The target was a helix-turn-helix transcriptional regulator from Clostridia.

Target sequence: MIRLINVKLNITIKSGGGDKVLKIKDAREAARLTQKELAEKVDVSREYISAIENGHYNPSLNLLKKIAKALNTNIKDLIEEESA

Starting nanobody, numbered sequentially along the chain: QVQLVESGGGLVQAGGSLRLSCAASGRTSSLYAMGWFRQAPGKEREIVGAIELKHEITYYADSVRGRVTISRDYAQNTVYLQMNSLKPEDTAVYYCAAAGKYSGRPISLEETYNYWGQGTQVTVSS

The two are predicted to dock like this:
């Protein structure tokens, strides 16, 4: 029996949780920016970027707009709603 | 030299809602974060949620996630805690706190905050 949690925690979208984290991180990596570089572009600490990507902190709409601009992407591509 | 005054506490039935307010006055221009904490009888004070003021980055404790929202009145240095779907276990004294100088500490940590209000009682009855 194979447990998806054990095998794919580092490389896959988690079902039912943390999906917003993966979309923001994925977009940053696709733009080839480090957390530090993104943090500098949007004028926050790298620790805030890390916490936002991990779902620990919630960015405002205004900050999400700045992140989307810095990553040259659409804001709605950064947000994933969890299903009820 | 910052004073914090909470208001909006009171008695509410389970399932109800309350909005708490925290008005900051004094040397408020250097405040970088504000937070809400609560302490139930016999328990340690715990964070409810916090906001980093420049970028409006928020944090919510797991025990209240999905039921509370922090917002602010940009013009008046006032931060609100909207609490919905209240439960008897939400009964506590709620404290507003503020951080006056950037210390690099997370907004989720109690020691980040160096200004505290007097607290307002919230009682949730069944």
């Amino acid at each position: 029996m194979i447990r998806l949690i054990n095998v794919k925690l580092n490389i896959t979208i988690k079902s039912g949780g943390g999906d917003k984290v993966l979309k923001i991180k994925d977009a940053r990596e696709a733009a080839r920016l480090t957390q530090k570089e993104l943090a500098e572009k949007v004028d926050v600490s790298r620790e805030y970027i890390s916490a936002i990507e991990n779902g620990h902190y919630n960015p405002s709409l205004n900050l999400l707009k700045k992140i989307a601009k810095a990553l040259n992407t659409n804001i709605k591509d950064l947000i994933e709603e969890e299903s009820a | 030299q910052v004073q914090l005054v909470e208001s909006g506490g009171g008695l509410v039935q389970a399932g109800g809602s309350l909005r708490l307010s925290c008005a900051a006055s004094g040397r408020t221009s250097s405040l970088y974060a504000m937070g809400w904490f609560r302490q139930a009888p016999g328990k340690e004070r715990e964070i409810v949620g916090a906001i980093e003021l420049k970028h409006e980055i928020t944090y919510y404790a797991d025990s209240v996630r999905g039921r509370v929202t922090i917002s602010r009145d940009y013009a008046q240095n006032t931060v609100y805690l909207q609490m919905n779907s209240l439960k008897p276990e939400d009964t506590a004294v709620y404290y507003c706190a503020a951080a006056g100088k950037y210390s690099g500490r997370p907004i989720s940590l109690e020691e980040t905050y160096n200004y505290w209000g007097q607290g307002t009682q919230v009682t949730v009855s069944s």

All structures and binding outcomes here came from computation, and none was measured.

The p.His55Asn and p.Ile57Phe variant of the binder lost much of its predicted affinity. In CDR2, His55 had hydrogen-bonded to the target's Asp43 backbone, rested against Val44 and made a backbone hydrogen bond to Ser60. The binder's Ile57 had nestled among the target's Tyr48, Tyr57 and Leu63. The variant could not be placed reliably, perhaps because a smaller amide and a bulkier ring disturbed this fit.

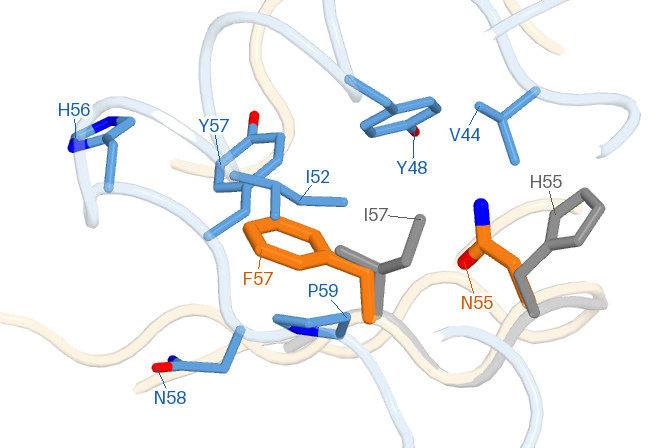
Mutations p.His55Asn and p.Ile57Phe on the earlier pose near target Val44, Tyr48 and Tyr57, with old side chains gray, new ones orange and the target blue. Throughout, dashed lines are the polar contacts of just the one model drawn; some don't hold up in repeat predictions, and the text doesn't count them.

Carrying p.Glu52Val and p.Thr58Ser, the binder fell far below the running best in predicted binding. Its Glu52 had lain against the target's Tyr48, while its Thr58 had formed backbone hydrogen bonds with the target's Asn58. No dependable pose emerged. Serine can make the same backbone bonds, so those alone did not explain the loss.

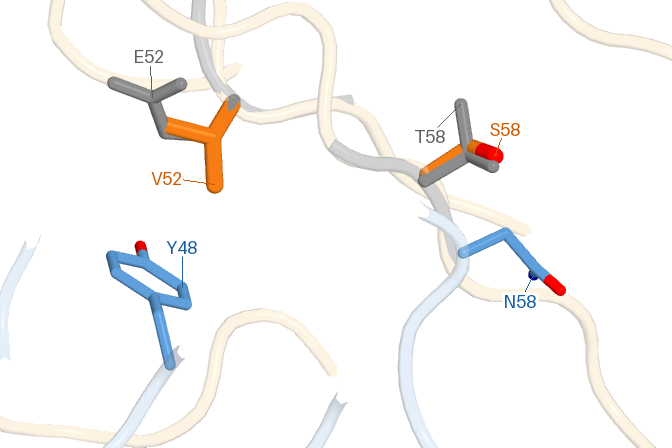
Mutations p.Glu52Val and p.Thr58Ser on the earlier pose, beside target Tyr48 and Asn58.

With p.Ile57Asp and p.Pro106Met in place, the binder was expected to bind much worse. Its position on the target became uncertain. Pro106, in CDR3, had only grazed the target's Tyr57, so the likelier cause was replacing Ile57 with a charge, which is costly to bury among hydrophobic side chains.

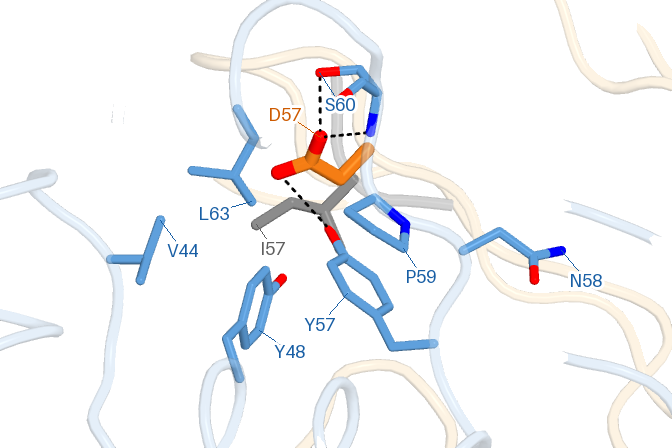
Mutation p.Ile57Asp among target Tyr48, Tyr57 and Leu63.

Following p.Pro106Asp and p.Ser108Val, the binder was predicted to bind less tightly. Both original CDR3 residues had brushed the target's Tyr57, and Ser108 had also brushed its His56. Such light contacts did little to explain the setback or the unreliable pose.

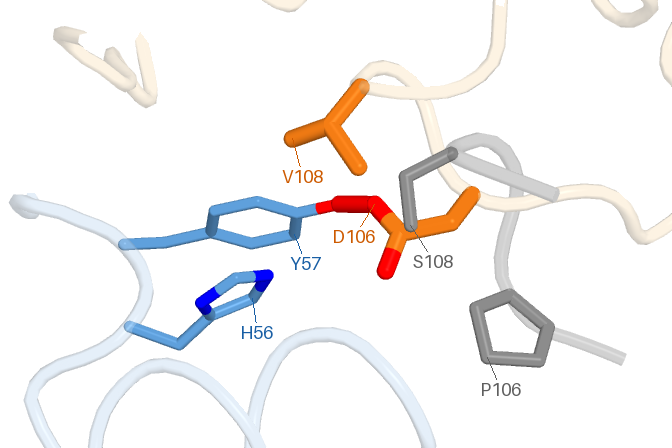
Mutations p.Pro106Asp and p.Ser108Val near target His56 and Tyr57.

The p.Tyr59Arg and p.Ile107His variant suffered a large drop in computed affinity. The binder's Tyr59 had leaned on the target's His56 and Tyr57, and its Ile107 had met that same tyrosine through side-chain contact and a backbone hydrogen bond. No convincing complex formed, suggesting that more polar replacements covered this aromatic patch poorly.

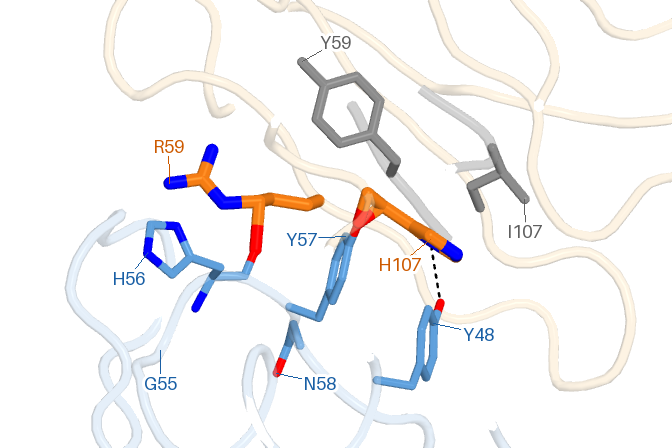
Mutations p.Tyr59Arg and p.Ile107His around target His56 and Tyr57.

The binder bearing p.Tyr59Asn and p.Pro106Val badly underperformed the running best in modelled binding. Its placement was again unresolved. Asparagine lacks the broad ring that Tyr59 had laid against the target's His56 and Tyr57, which probably mattered more than the glancing contact of the binder's Pro106.

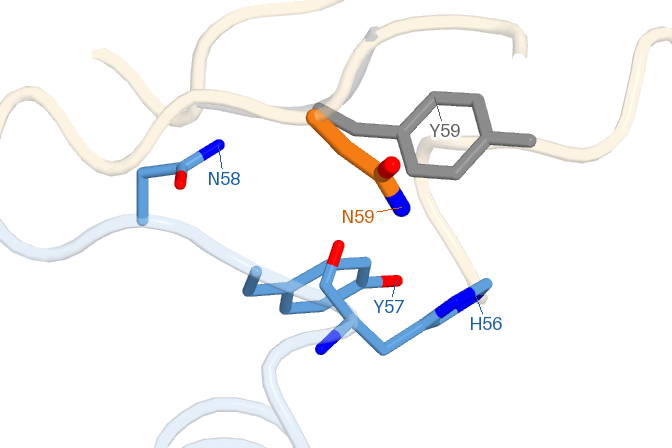
Mutation p.Tyr59Asn on the earlier pose, beside target His56 and Tyr57.

With p.His55Gly and p.Tyr59Glu, predicted binding was much worse. Glycine removed the side chain that had met the target's Asp43 and Val44, while glutamate replaced the ring beside the target's His56 and Tyr57. Either change might have accounted for the failure to find a credible pose.

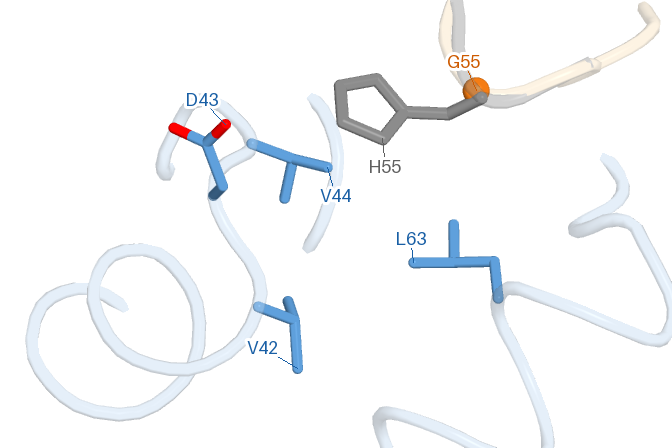
Mutation p.His55Gly on the earlier pose, near target Asp43 and Val44.

After p.Arg105Pro and p.Ser108Asp, the binder was predicted to bind more tightly. Neither arginine nor proline at binder position 105 held a stable target contact. Where Ser108 had only skimmed the target's His56 and Tyr57, Asp108 hydrogen-bonded to both and pressed against the tyrosine. The pose shifted, and the binder's His55 reached the target's Leu63. A carboxylate accepts hydrogen bonds well, making Asp108 the likelier contributor, though it was not tested alone. Both mutations were carried forward as the new running best.

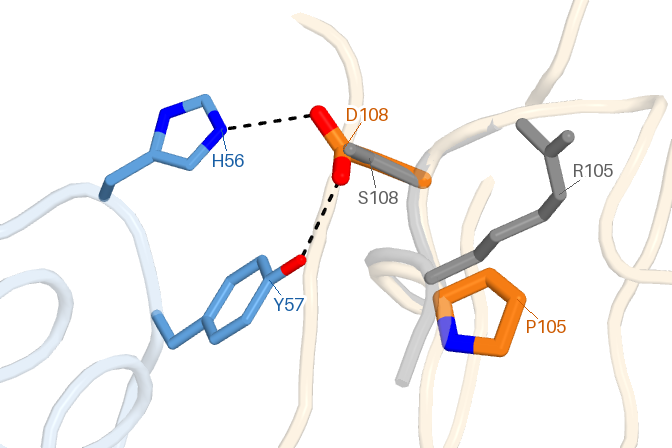
Mutations p.Arg105Pro and p.Ser108Asp near target His56 and Tyr57, with the old binder laid onto the new pose.

The p.Tyr32Phe and p.Ile57Phe variant lost a great deal of predicted affinity. In CDR1, Tyr32 had rested on and hydrogen-bonded to the target's Tyr48, whereas phenylalanine, lacking the hydroxyl, scarcely reached it. The binder's Phe57 kept the isoleucine's partners and added the target's Ile52. In the shifted pose, the binder's Pro105 also gained a backbone hydrogen bond to Tyr48. These additions apparently did not offset the lost hydroxyl or a poorer fit of the larger ring.

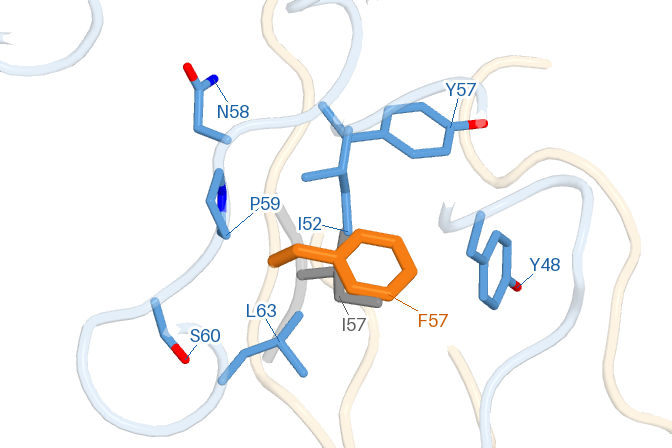
Mutation p.Ile57Phe among target Tyr48, Ile52, Tyr57 and Leu63.

Carrying p.Lys54Arg and p.Thr58Asn, the binder trailed the running best in computed binding. In CDR2, arginine preserved the lysine's salt bridge to the target's Asp43. As the pose moved, the binder's new Asn58 kept the backbone-to-backbone bond with the target's Asn58 but lost the other hydrogen bonds threonine had made there, a reasonable explanation for the decline.

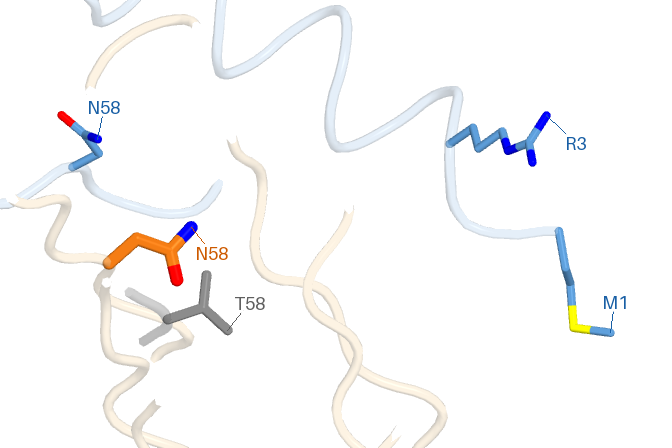
Mutation p.Thr58Asn near target Met1, Arg3 and Asn58.

With p.Ile51Leu and p.Tyr59Asn in place, the binder was expected to bind far worse. Binder position 51 made no lasting target contact either way. Asn59 still touched the target's Tyr57 but traded packing against His56 for a hydrogen bond to its backbone. The pose changed, and the binder's Asp108 no longer packed against that tyrosine. The new bond seemed a poor substitute for an aromatic ring.

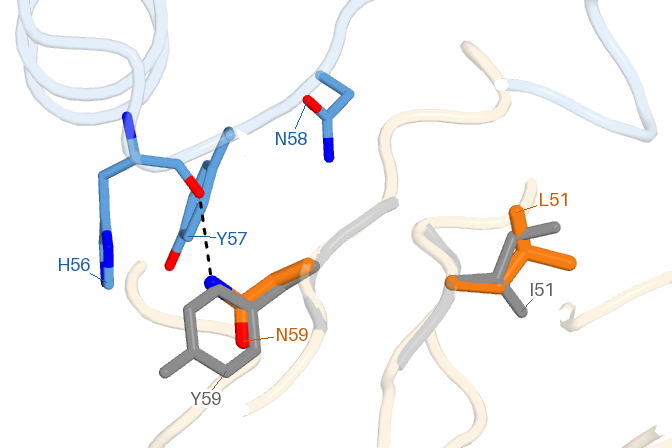
Mutations p.Ile51Leu and p.Tyr59Asn near target His56 and Tyr57, with the old binder laid onto the new pose.

Following p.Thr58Asp and p.Tyr59Ser, modelled binding was much less tight. These neighbouring binder residues had gripped the target's stretch from His56 to Asn58, threonine by hydrogen bonding and tyrosine by packing. Changing both left no trustworthy pose, possibly because that grip was lost.

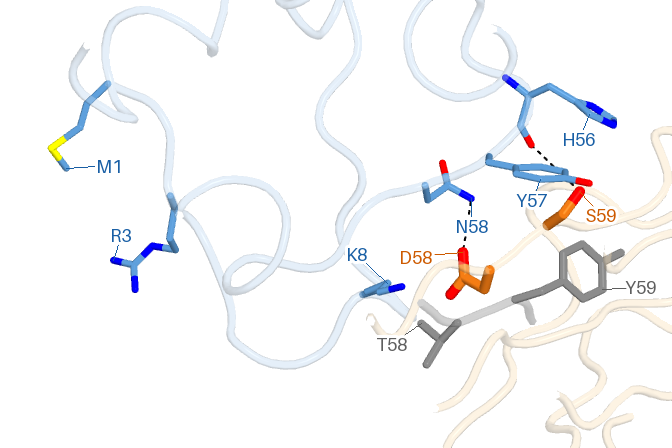
Mutations p.Thr58Asp and p.Tyr59Ser near target His56, Tyr57 and Asn58.

The p.Ile107Pro and p.Leu109Lys variant showed a steep fall in predicted affinity. The binder's Ile107 had touched the target's Tyr57 and bonded to it through its backbone, but Pro107 lay against the target's Tyr48 instead. Proline has no backbone NH and restricts loop shape, which may explain the rearrangement. The binder's Pro106 moved onto Tyr57, while its residue 109 still had no persistent contact.

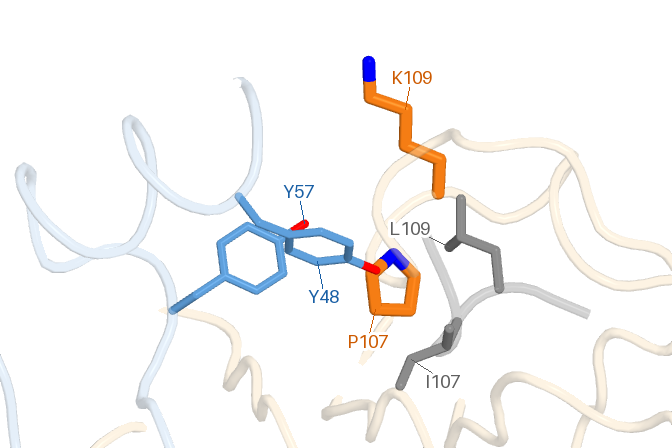
Mutations p.Ile107Pro and p.Leu109Lys, with target Tyr48 and Tyr57.

The binder bearing p.Glu56Asp and p.Tyr59Thr came far behind the running best in predicted binding, and its pose was uncertain. Its Glu56, in CDR2, had only fleetingly met the target's Asn58 and Ser60. Suspicion therefore fell again on removing the ring that covered the target's His56 and Tyr57.

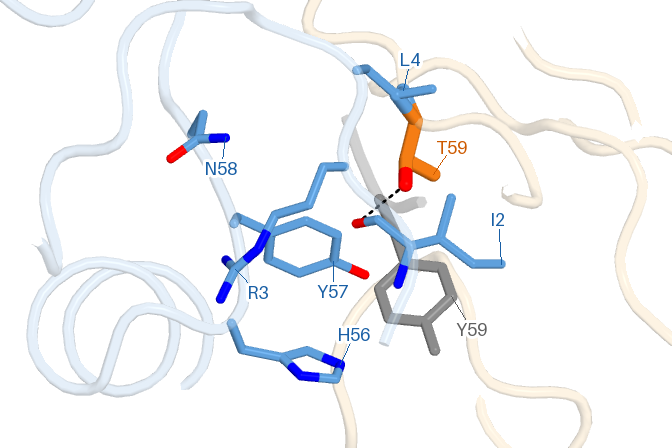
Mutation p.Tyr59Thr near target His56, Tyr57 and Asn58.

With p.Glu56Arg and p.Ile57Met, the binder was computed to bind much worse and could not be positioned with confidence. Methionine is hydrophobic but more flexible than isoleucine, and may have fitted less well among the target's Tyr48, Tyr57 and Leu63. The charge reversal at the binder's lightly engaged position 56 could also have contributed.

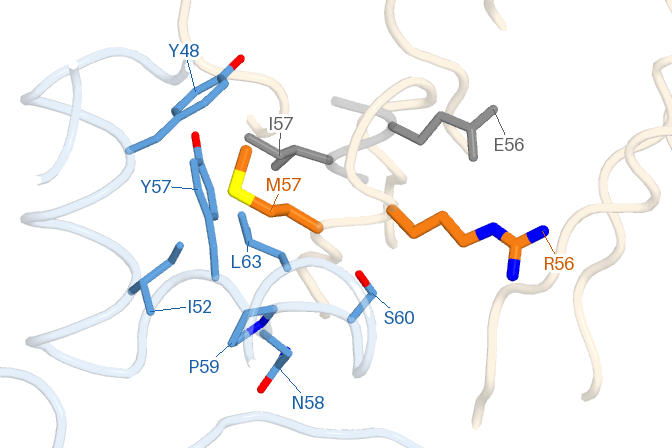
Mutations p.Glu56Arg and p.Ile57Met near target Tyr48, Tyr57, Asn58 and Leu63.

After p.Pro105Gln and p.Leu109Asn, the binder was expected to bind more tightly. Its Pro105 had lacked a consistent contact, whereas Gln105 made a backbone hydrogen bond to the target's Tyr48 in a shifted pose. Binder residue 109 still made no regular contact. Loop positioning may have mattered more than the glutamine side chain, since proline had made such a bond in the variant containing p.Tyr32Phe. Both mutations joined the running best.

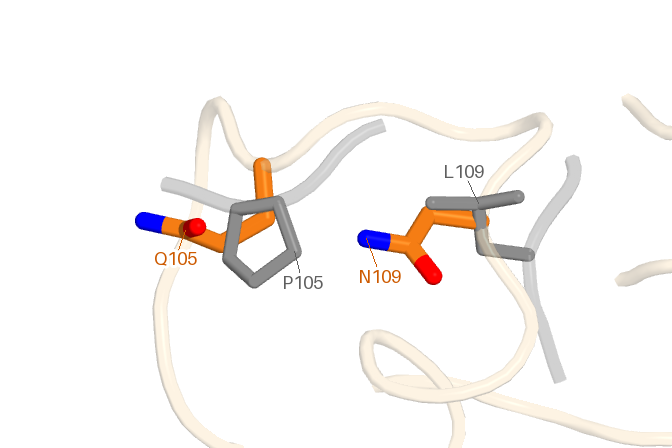
Mutations p.Pro105Gln and p.Leu109Asn, with no target residue close enough to be drawn.

The p.Glu52Ile and p.Asp108Phe variant gave up much of its modelled affinity and had no reliable placement. The binder's Asp108 had both hydrogen-bonded to and packed against the target's His56 and Tyr57, and a phenyl ring cannot supply those bonds. Isoleucine, like valine earlier, may also have been a poor replacement for the binder's Glu52 against the target's Tyr48.

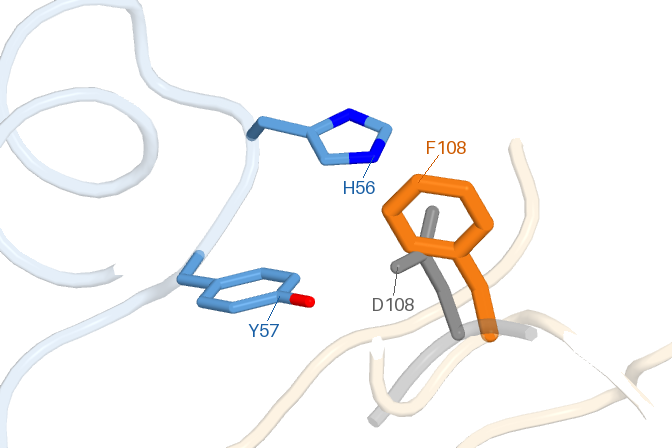
Mutation p.Asp108Phe on the earlier pose, beside target His56 and Tyr57.

Carrying p.Gly104Ser and p.Ile107Val, the binder fell well short of the running best in predicted binding. Its Gly104 had lightly touched the target's Ser45 and Tyr48, and serine lost that contact. Val107 still lay against the target's Tyr57 but without the backbone hydrogen bond, and the binder's Gln105 lost its bond to Tyr48. Small side-chain changes had apparently disturbed the CDR3 backbone.

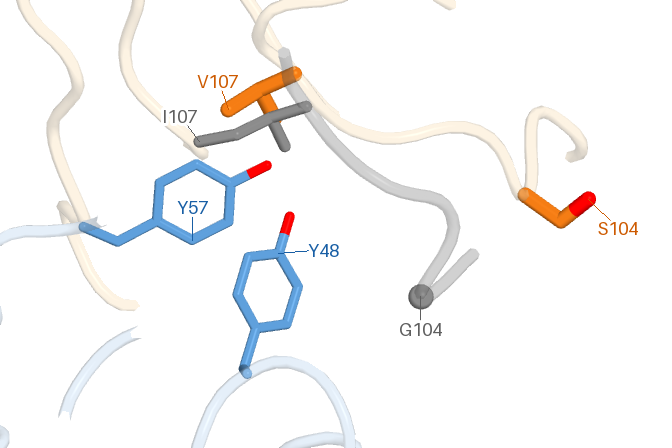
Mutations p.Gly104Ser and p.Ile107Val near target Tyr48 and Tyr57.

The best design overall carried p.Arg105Gln, p.Ser108Asp and p.Leu109Asn. It was predicted to bind far better than the starting nanobody, with a confidently modelled interface.

Final sequence: QVQLVESGGGLVQAGGSLRLSCAASGRTSSLYAMGWFRQAPGKEREIVGAIELKHEITYYADSVRGRVTISRDYAQNTVYLQMNSLKPEDTAVYYCAAAGKYSGQPIDNEETYNYWGQGTQVTVSS

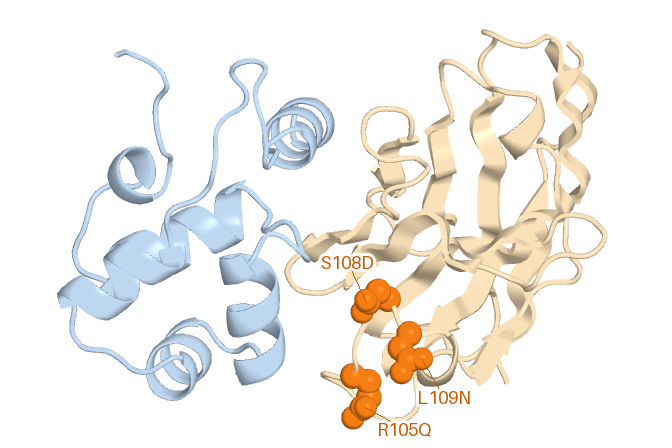
The whole final complex, with the target pale blue, the binder pale orange and side chains that differ from the start as orange spheres.

Because mutations came in pairs, preferences at single positions remained inferences. The predictions favored keeping the binder's CDR2 intact. That meant a branched hydrophobic Ile57 among the target's Tyr48, Ile52, Tyr57 and Leu63, an aromatic Tyr59 on the target's His56 and Tyr57, and Thr58 hydrogen-bonded to the target's Asn58. The binder's Glu52 lay against the target's Tyr48, its positive Lys54 paired with Asp43, and its His55 spanned the target's Asp43, Val44, Ser60 and Leu63.

In CDR3, the predictions favored a short hydrogen-bond acceptor, Asp108, facing the target's His56 and Tyr57. They also favored keeping Gly104 and Ile107, in a loop shape that let the backbone at 105 and 107 bond to the target's Tyr48 and Tyr57. Binder positions 105 and 109 offered room for change, while framework Arg65 sat near the target's like-charged Lys14, a possible repulsion left untested. The predictions argued against replacing the binder's Tyr59 with polar or charged residues, reshaping or charging its Ile57, and putting hydrophobic side chains at its positions 52 and 108.